Researcher: The target is a MaoC-like domain-containing protein from an unclassified Sporosarcina.

Target sequence: MIAFASRYDPQDIHMNEQKEKNGPFKGIIASGLLTLGIATKLGIELRSMTENFICGVGCDDVRFLQPVYPSDMLTAHIEVVECTPHSQKNDRGFVSFSYKVKNQRGKVVLTFRLTGLHERDQSLLHA

Starting binder: SNKKPRLIFTVQEPLVPTEDYTMMKSLTIELDGDIWEAILDYSNKEKTALLRIFDKNGEIIKEEEFEDVTKDQTYDIFYEGTKFLLEVIENQ

Predicted starting complex, target first:
């Protein structure tokens, strides 16, 4: 948490434990960029989402909705919400994923939409 | 109905993993109000995993425990001819 913030989001709210002990959040909170990175990593750890992955195309509508603390357990709910064929190449298409990340208390801490370019699985066409 | 199924993946991990962390992964497929679900629970302390597959009525149609689980353990799940993978990934 602090190591990431020192490199990429160096703010006291993310780094200065002593100061923030009496701060508005009663301690440091994670950088929203770190939480986004962790949520993306959680999606990558689902091999079904990466097996046909070519590249990332976009990350849209990012909202940081609640503070995230070091002891939090995060649950990512990832829904496939759109599949669009590539306009020129029949062997690939775009897949959009809706991410909703909750803490251990069921509060939504982060939402975003992630779009990637994926191969269309040729082995399933006969099915 | 000819509607496409909704595909919902769930992954639960601690923000800061410890030696005794747990992880859960699931795949939910919803079609015309019917819900099929596969859940993989992992314990890093025990090096064990539990795979459960539920049919549309909420009944367990598969339950399997794995011991001595490593990072390279994968579990193939088939739904209507489509292969899905649930994988235990060990992080340092």
């Amino acid at each position: 948490m602090i190591a990431f913030a020192s490199r990429y989001d160096p703010q006291d709210i993310h780094m200065n434990e002593q100061k923030e002990k009496n701060g508005p959040f009663k301690g440091i909170i994670a950088s929203g960029l770190l939480t986004l990175g962790i949520a993306t990593k959680l999606g990558i750890e689902l091999r079904s989402m990466t097996e046909n992955f070519i590249c990332g195309v976009g990350c849209d509508d990012v909202r940081f909705l609640q503070p995230v603390y070091p002891s939090d357990m995060l649950t990512a709910h990832i829904e496939v919400v759109e599949c669009t064929p590539h306009s020129q190449k029949n062997d690939r298409g775009f897949v959009s994923f809706s991410y909703k990340v909750k803490n251990q208390r069921g509060k939504v801490v982060l939402t975003f939409r992630l779009t990637g370019l994926h191969e269309r699985d040729q082995s399933l066409l006969h099915a | 109905s000819n509607k496409k199924p909704r595909l919902i993946f769930t992954v639960q991990e601690p923000l800061v993993p410890t030696e005794d962390y747990t992880m859960m992964k699931s795949l939910t497929i919803e079609l015309d109000g019917d819900i099929w679900e596969a859940i993989l629970d992992y314990s890093n302390k025990e090096k064990t995993a539990l795979l459960r597959i539920f049919d549309k009525n909420g009944e367990i149609i598969k339950e399997e425990e794995f011991e001595d689980v490593t990072k390279d353990q994968t579990y193939d799940i088939f739904y209507e001819g489509t292969k899905f993978l649930l994988e235990v990934i060990e992080n340092q």

Every structure and binding outcome here is a computational prediction, not a measurement.

What would you expect F9E/K83E to do to binding?

Modeller: Probably weaken it. Binder F9 lies in the first strand, packing against target L46, S48 and M49 while its backbone pairs with I78. Binder K83, in the helix, only grazes target E51. The mutant has no reliable pose. A charge in that largely greasy patch may be costly, but either change could be responsible.

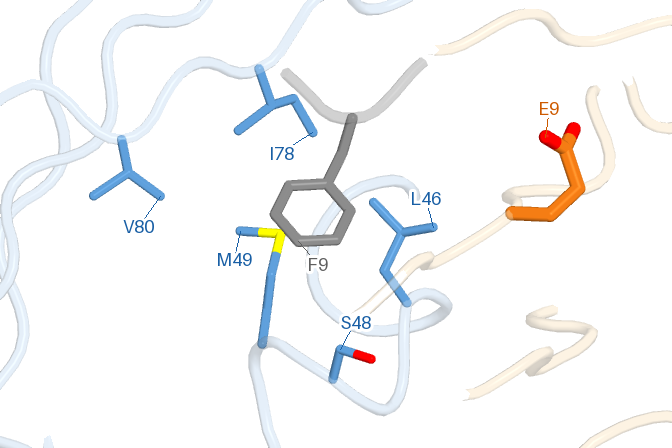
F9E laid onto the earlier pose near target L46, S48 and M49, with the old side chain gray, the new one orange and target residues blue. The close-ups each come from a single predicted structure, whose polar contacts are dashed; the text goes by what most predictions agree on, which may be fewer bonds.

Researcher: What is the predicted verdict on F9I alone?

Modeller: Unfavourable; binding goes down, and again no pose is trustworthy. Isoleucine is still hydrophobic, so greasiness alone seems insufficient. The patch around target L46 and M49 probably needs the reach and flat face of the ring.

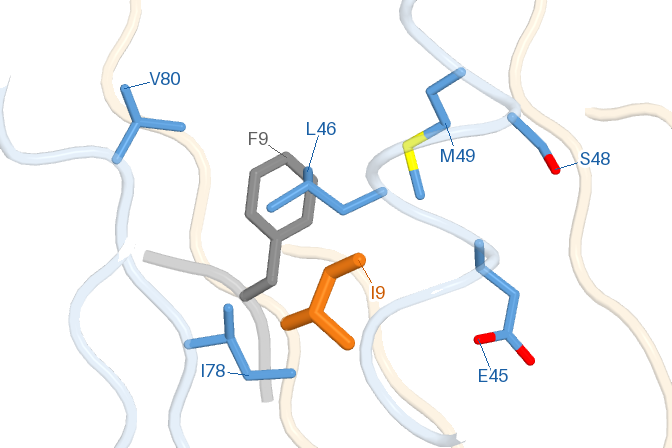
F9I beside target L46, S48, M49 and I78.

Researcher: Is predicted binding better after L7S/Q12G?

Modeller: No, it's worse. Binder L7 packs on target V80 and pairs with its backbone, while binder Q12 lies against target M73 and hydrogen-bonds to T75. The mutant cannot be placed confidently. Both changes strip side-chain surface from the pairing strand, and glycine may also loosen it.

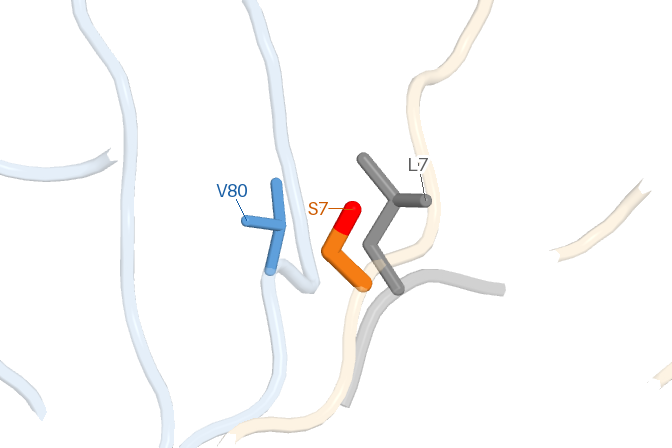
L7S beside target V80.

Researcher: Is modelled binding impaired by Q12N/Y75Q?

Modeller: Not at all; it's greatly enhanced, and this mutant becomes the incumbent. Binder N12 still touches target M73 and T75 but loses the hydrogen bond. In the binder's helix, Y75 has no steady contact, whereas Q75 packs on target E45. Binder K71 and D76 gain salt bridges to target E45 and R47 respectively, although K71 also nears the like-charged target K41 and binder I89 leaves E45. The helix seems to settle differently, though neither change is isolated.

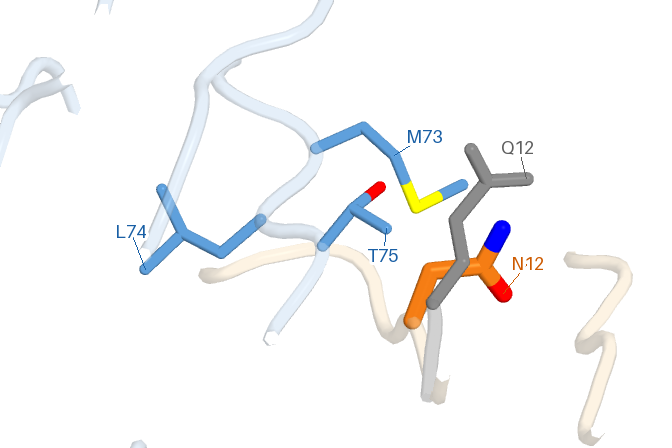
Q12N beside target M73, L74 and T75.

Researcher: Would you label V11W a predicted gain, loss or neutral?

Modeller: A loss. Binder V11 packs on target L42 and L46 and pairs with the backbone of A76. Tryptophan keeps all that and reaches target E45, but binder L7 stops packing on target V80, and binder K25 loses its hydrogen bond to the E45 backbone. The large ring probably crowds a site suited to something compact.

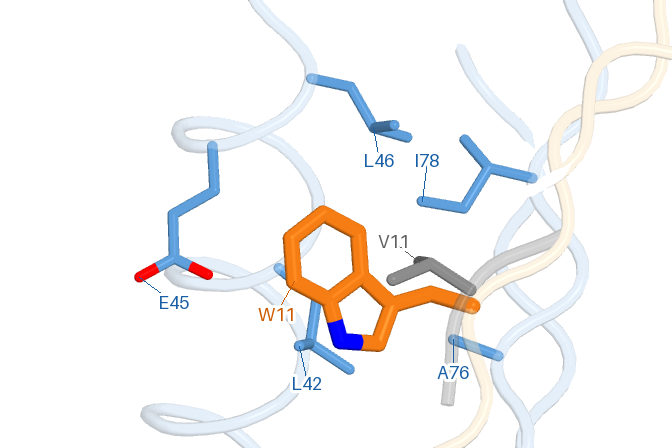
V11W among target L42, E45, L46 and A76.

Researcher: What do you expect from N12Q/K25M?

Modeller: Probably stronger binding, so this is the new incumbent. Restoring binder Q12 recovers the hydrogen bond to target T75. In the binder's second strand, M25 gives up lysine's bond to the target E45 backbone but still packs on L46, a natural partner for an uncharged, greasy side chain. Either change may help. Since N12 proves dispensable, the earlier gain plausibly comes from Y75Q.

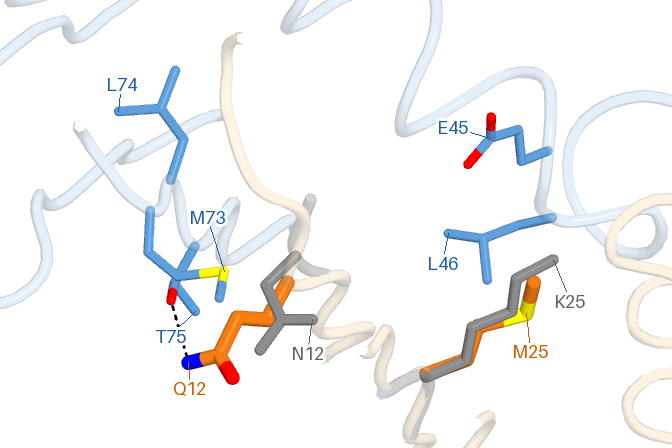
N12Q and K25M with target E45, L46, M73 and T75.

Researcher: What verdict do the predictions give P5S/D76E?

Modeller: Very unfavourable; binding drops sharply, with no dependable pose. Binder P5, in a loop, merely brushes target A127, while binder D76 forms the salt bridge to target R47. Glutamate keeps the charge, but its extra length might misplace it, or losing proline might loosen the approach to the strand. The contacts don't explain so large a drop.

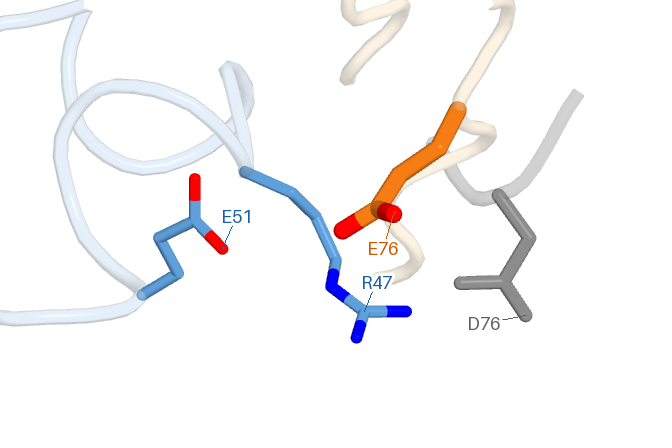
D76E laid onto the earlier pose near target R47 and E51.

Researcher: Does E13Y make predicted binding better, or not?

Modeller: Better, yes, and it becomes the incumbent. Binder E13 packs on target L42 and pairs with the L74 backbone, but sits near the negative target E45. Tyrosine keeps the packing and pairing without that charge, so it probably relieves repulsion while giving the leucine a more hydrophobic neighbour. Elsewhere, binder T82 gains packing on target S48, while binder Q12 and L15 lose theirs on target T75 and M1 respectively.

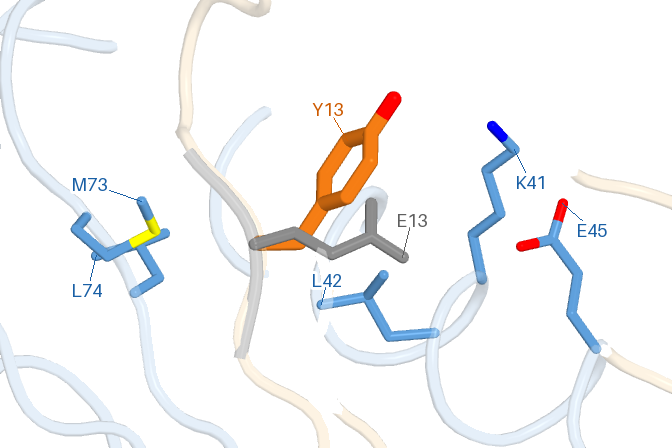
E13Y near target L42, E45 and L74.

Researcher: Does L15S/K83R impair binding in the predictions?

Modeller: No, it's about preserved, and the incumbent stays. Binder L15, in the loop after the first strand, packs on target I38, V68, P70 and L74. Serine loses that packing but hydrogen-bonds to the target Y69 backbone and stays paired with D72. Binder R83 lacks lysine's salt bridge to target E51, and binder T10 loses its bond to target H77. Binder Y13 now reaches target I38 and L74, which may compensate.

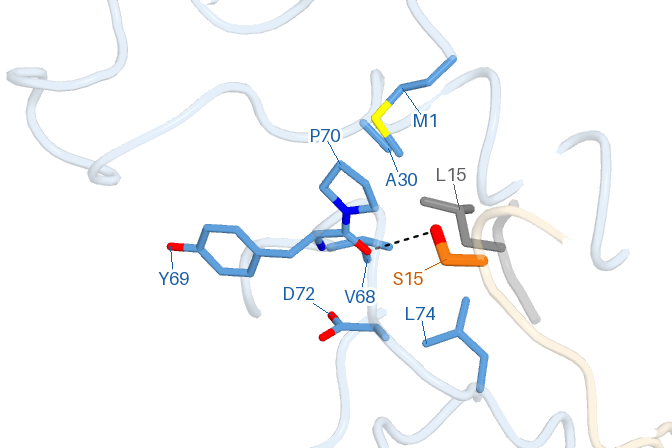
L15S near target V68, Y69, P70 and D72.

Researcher: Is L7K/Y13S a gain, a loss or neutral for modelled binding?

Modeller: A loss. Binder K7 keeps leucine's packing and backbone pairing with target V80 and adds a hydrogen bond to the L124 backbone. Binder S13 stays paired with target L74 but no longer covers L42. That lost cover is the likelier cause, though the changes come together, and a new contact from binder F78 to target S48 doesn't make up the difference.

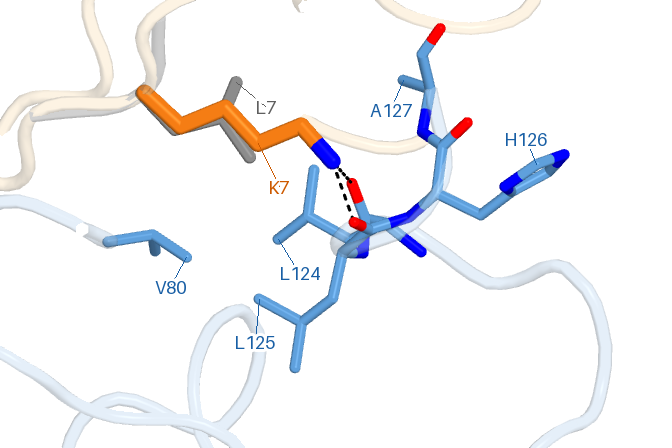
L7K near target V80 and L124.

Researcher: What would you expect T74S/Q75H to do, if anything?

Modeller: Probably nothing, so we keep the incumbent. Binder position 74 has no steady target contact as either residue, and binder H75 packs on target E45 as glutamine does. Binder T82 loses its hold on target S48 at no evident net cost.

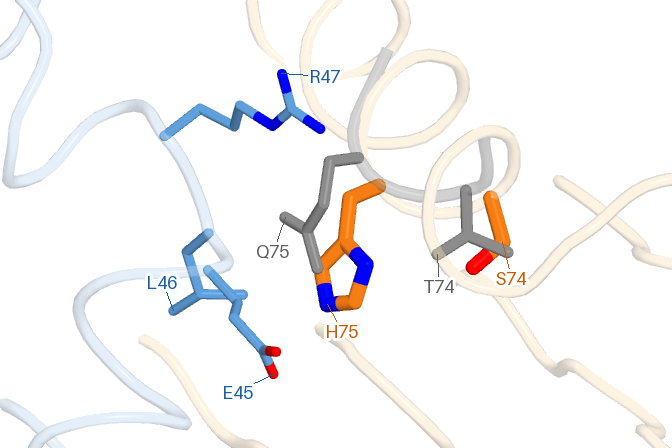
Q75H and T74S near target E45, L46 and R47.

Researcher: And the predicted verdict on Q12I/Y79W?

Modeller: Neutral; binding is roughly flat and neither change is kept. Binder I12 packs on target T75, giving up the hydrogen bond and the M73 contact. In the helix, binder W79 covers target R47, S48 and E51 as tyrosine does, but doesn't hydrogen-bond to E51, and binder K83's salt bridge there also goes. Retained packing may matter more than these polar links.

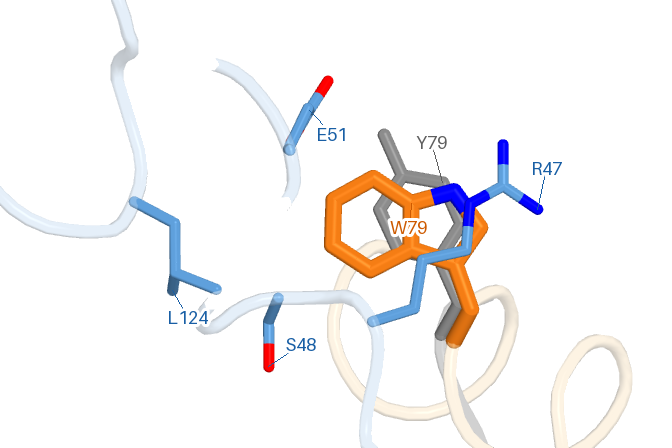
Y79W against target R47, S48 and E51.

Researcher: Is modelled binding any better with Y13E/V16E?

Modeller: No, it's worse. Binder E13 still packs on target L42 but puts a negative charge back beside E45. Binder E16 keeps valine's loop contact with target P70 and adds a hydrogen bond to the M1 backbone. Binder T82's packing on target S48 and binder K83's salt bridge are lost. The isolated E13Y result points to position 13, though V16E may contribute.

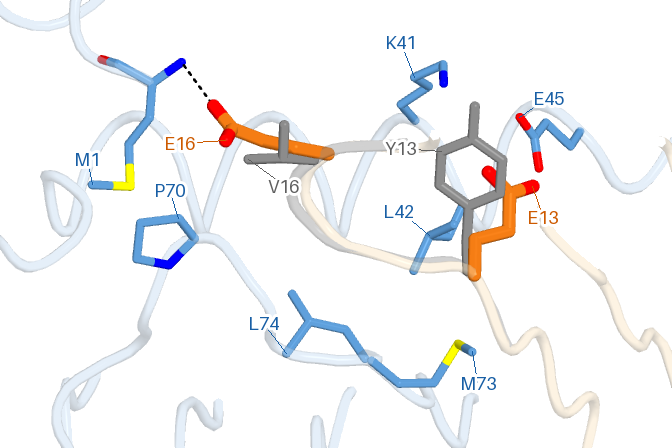
Y13E and V16E with target M1, L42, E45 and P70.

Researcher: Is predicted binding impaired by P14Y/F78S?

Modeller: Yes, severely, and no convincing pose emerges. Binder P14 rests on target M73 at the strand's end, and binder F78 packs from the helix onto target L46. Serine would remove that hydrophobic cover and might weaken the binder's own core, while tyrosine may fit poorly in place of proline. This mutant can't separate the two.

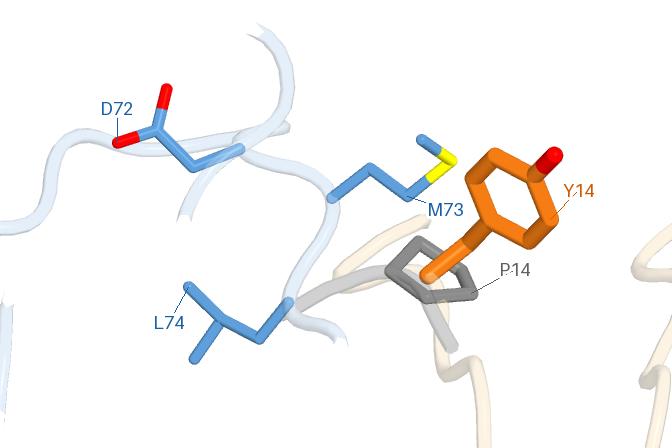
P14Y near target D72, M73 and L74.

Researcher: How would you label Q75W/Y79K: predicted gain, loss or neutral?

Modeller: Neutral, leaving the incumbent in place. Binder W75 extends glutamine's contact with target E45 to L42, L46 and R47. Binder K79, however, only skims target R47, S48 and E51, where tyrosine packs well, and binder M25 leaves target L46. Packing gained at one site may offset packing lost at the other.

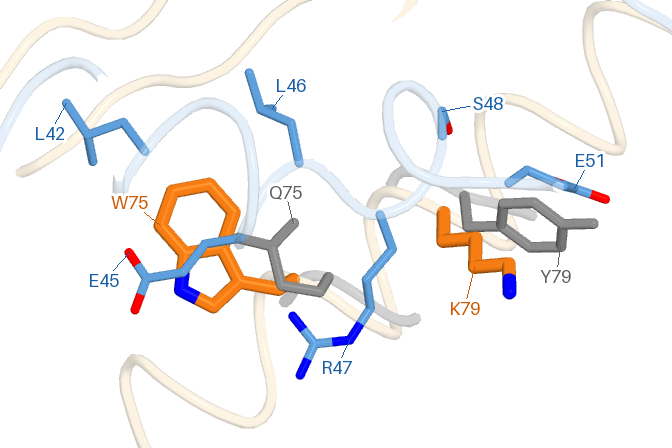
Q75W and Y79K with target L42, E45, L46, R47, S48 and E51.

Researcher: What should I expect from I8M/P14M?

Modeller: Probably no real difference in binding, so neither change is kept. Binder M8 packs on target E79 and binder M14 on target M73, just as the old residues do. Proline therefore seems dispensable at 14, which makes F78S the stronger suspect in P14Y/F78S, although tyrosine could behave differently from methionine.

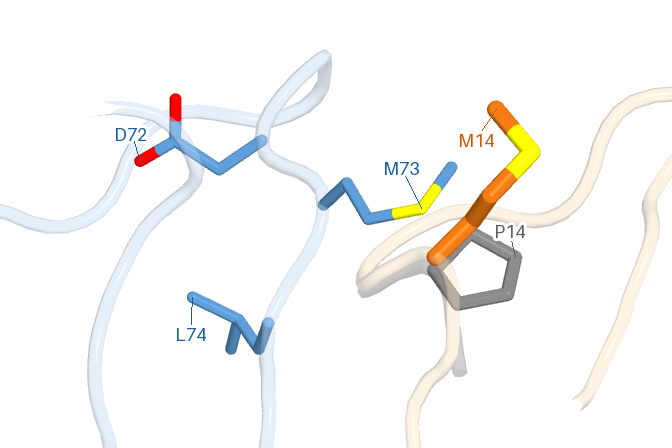
P14M near target D72, M73 and L74.

Researcher: Which design is best overall?

Modeller: The one carrying E13Y/K25M/Y75Q, with Q12 restored. It has a confidently modelled interface and is predicted to bind far better than the start.

Final binder: SNKKPRLIFTVQYPLVPTEDYTMMMSLTIELDGDIWEAILDYSNKEKTALLRIFDKNGEIIKEEEFEDVTKDQTQDIFYEGTKFLLEVIENQ

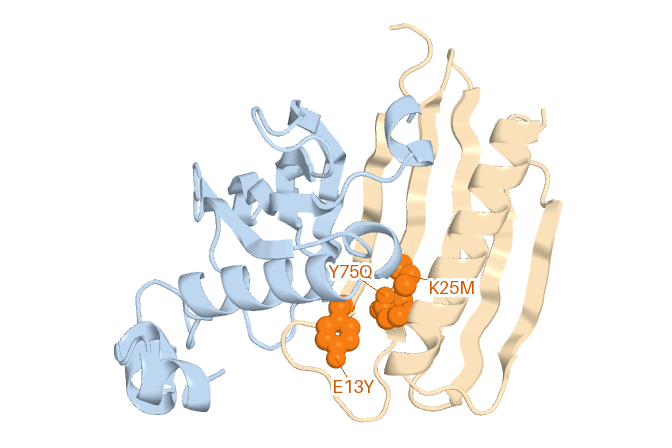
The final complex, with the target pale blue, the binder pale orange and side chains that differ from the start as orange spheres.

Researcher: What does this target want from a binder?

Modeller: The predictions favour a strand whose backbone pairs along target D72 to V80, with side chains covering the neighbouring L42 and L46. On the binder, that means phenylalanine at 9, compact valine at 11 and an uncharged aromatic at 13, the positions with the clearest evidence. Isoleucine or a charge at 9, great bulk at 11, and serine or an acid at 13 all appear in mutants predicted to bind worse.

With less certainty, they favour binder M25 and F78 against target L46, and a helix that offers Q75 and K71 to target E45 and D76 to target R47. Binder positions 8, 12, 14, 15, 74, 79 and 83 each accept some substitution in paired changes, and 75 also takes histidine or tryptophan. Added contacts alone don't ensure a predicted gain, so keep the strand paired, cover the target's leucines without crowding them, and avoid an acid at binder position 13 beside target E45.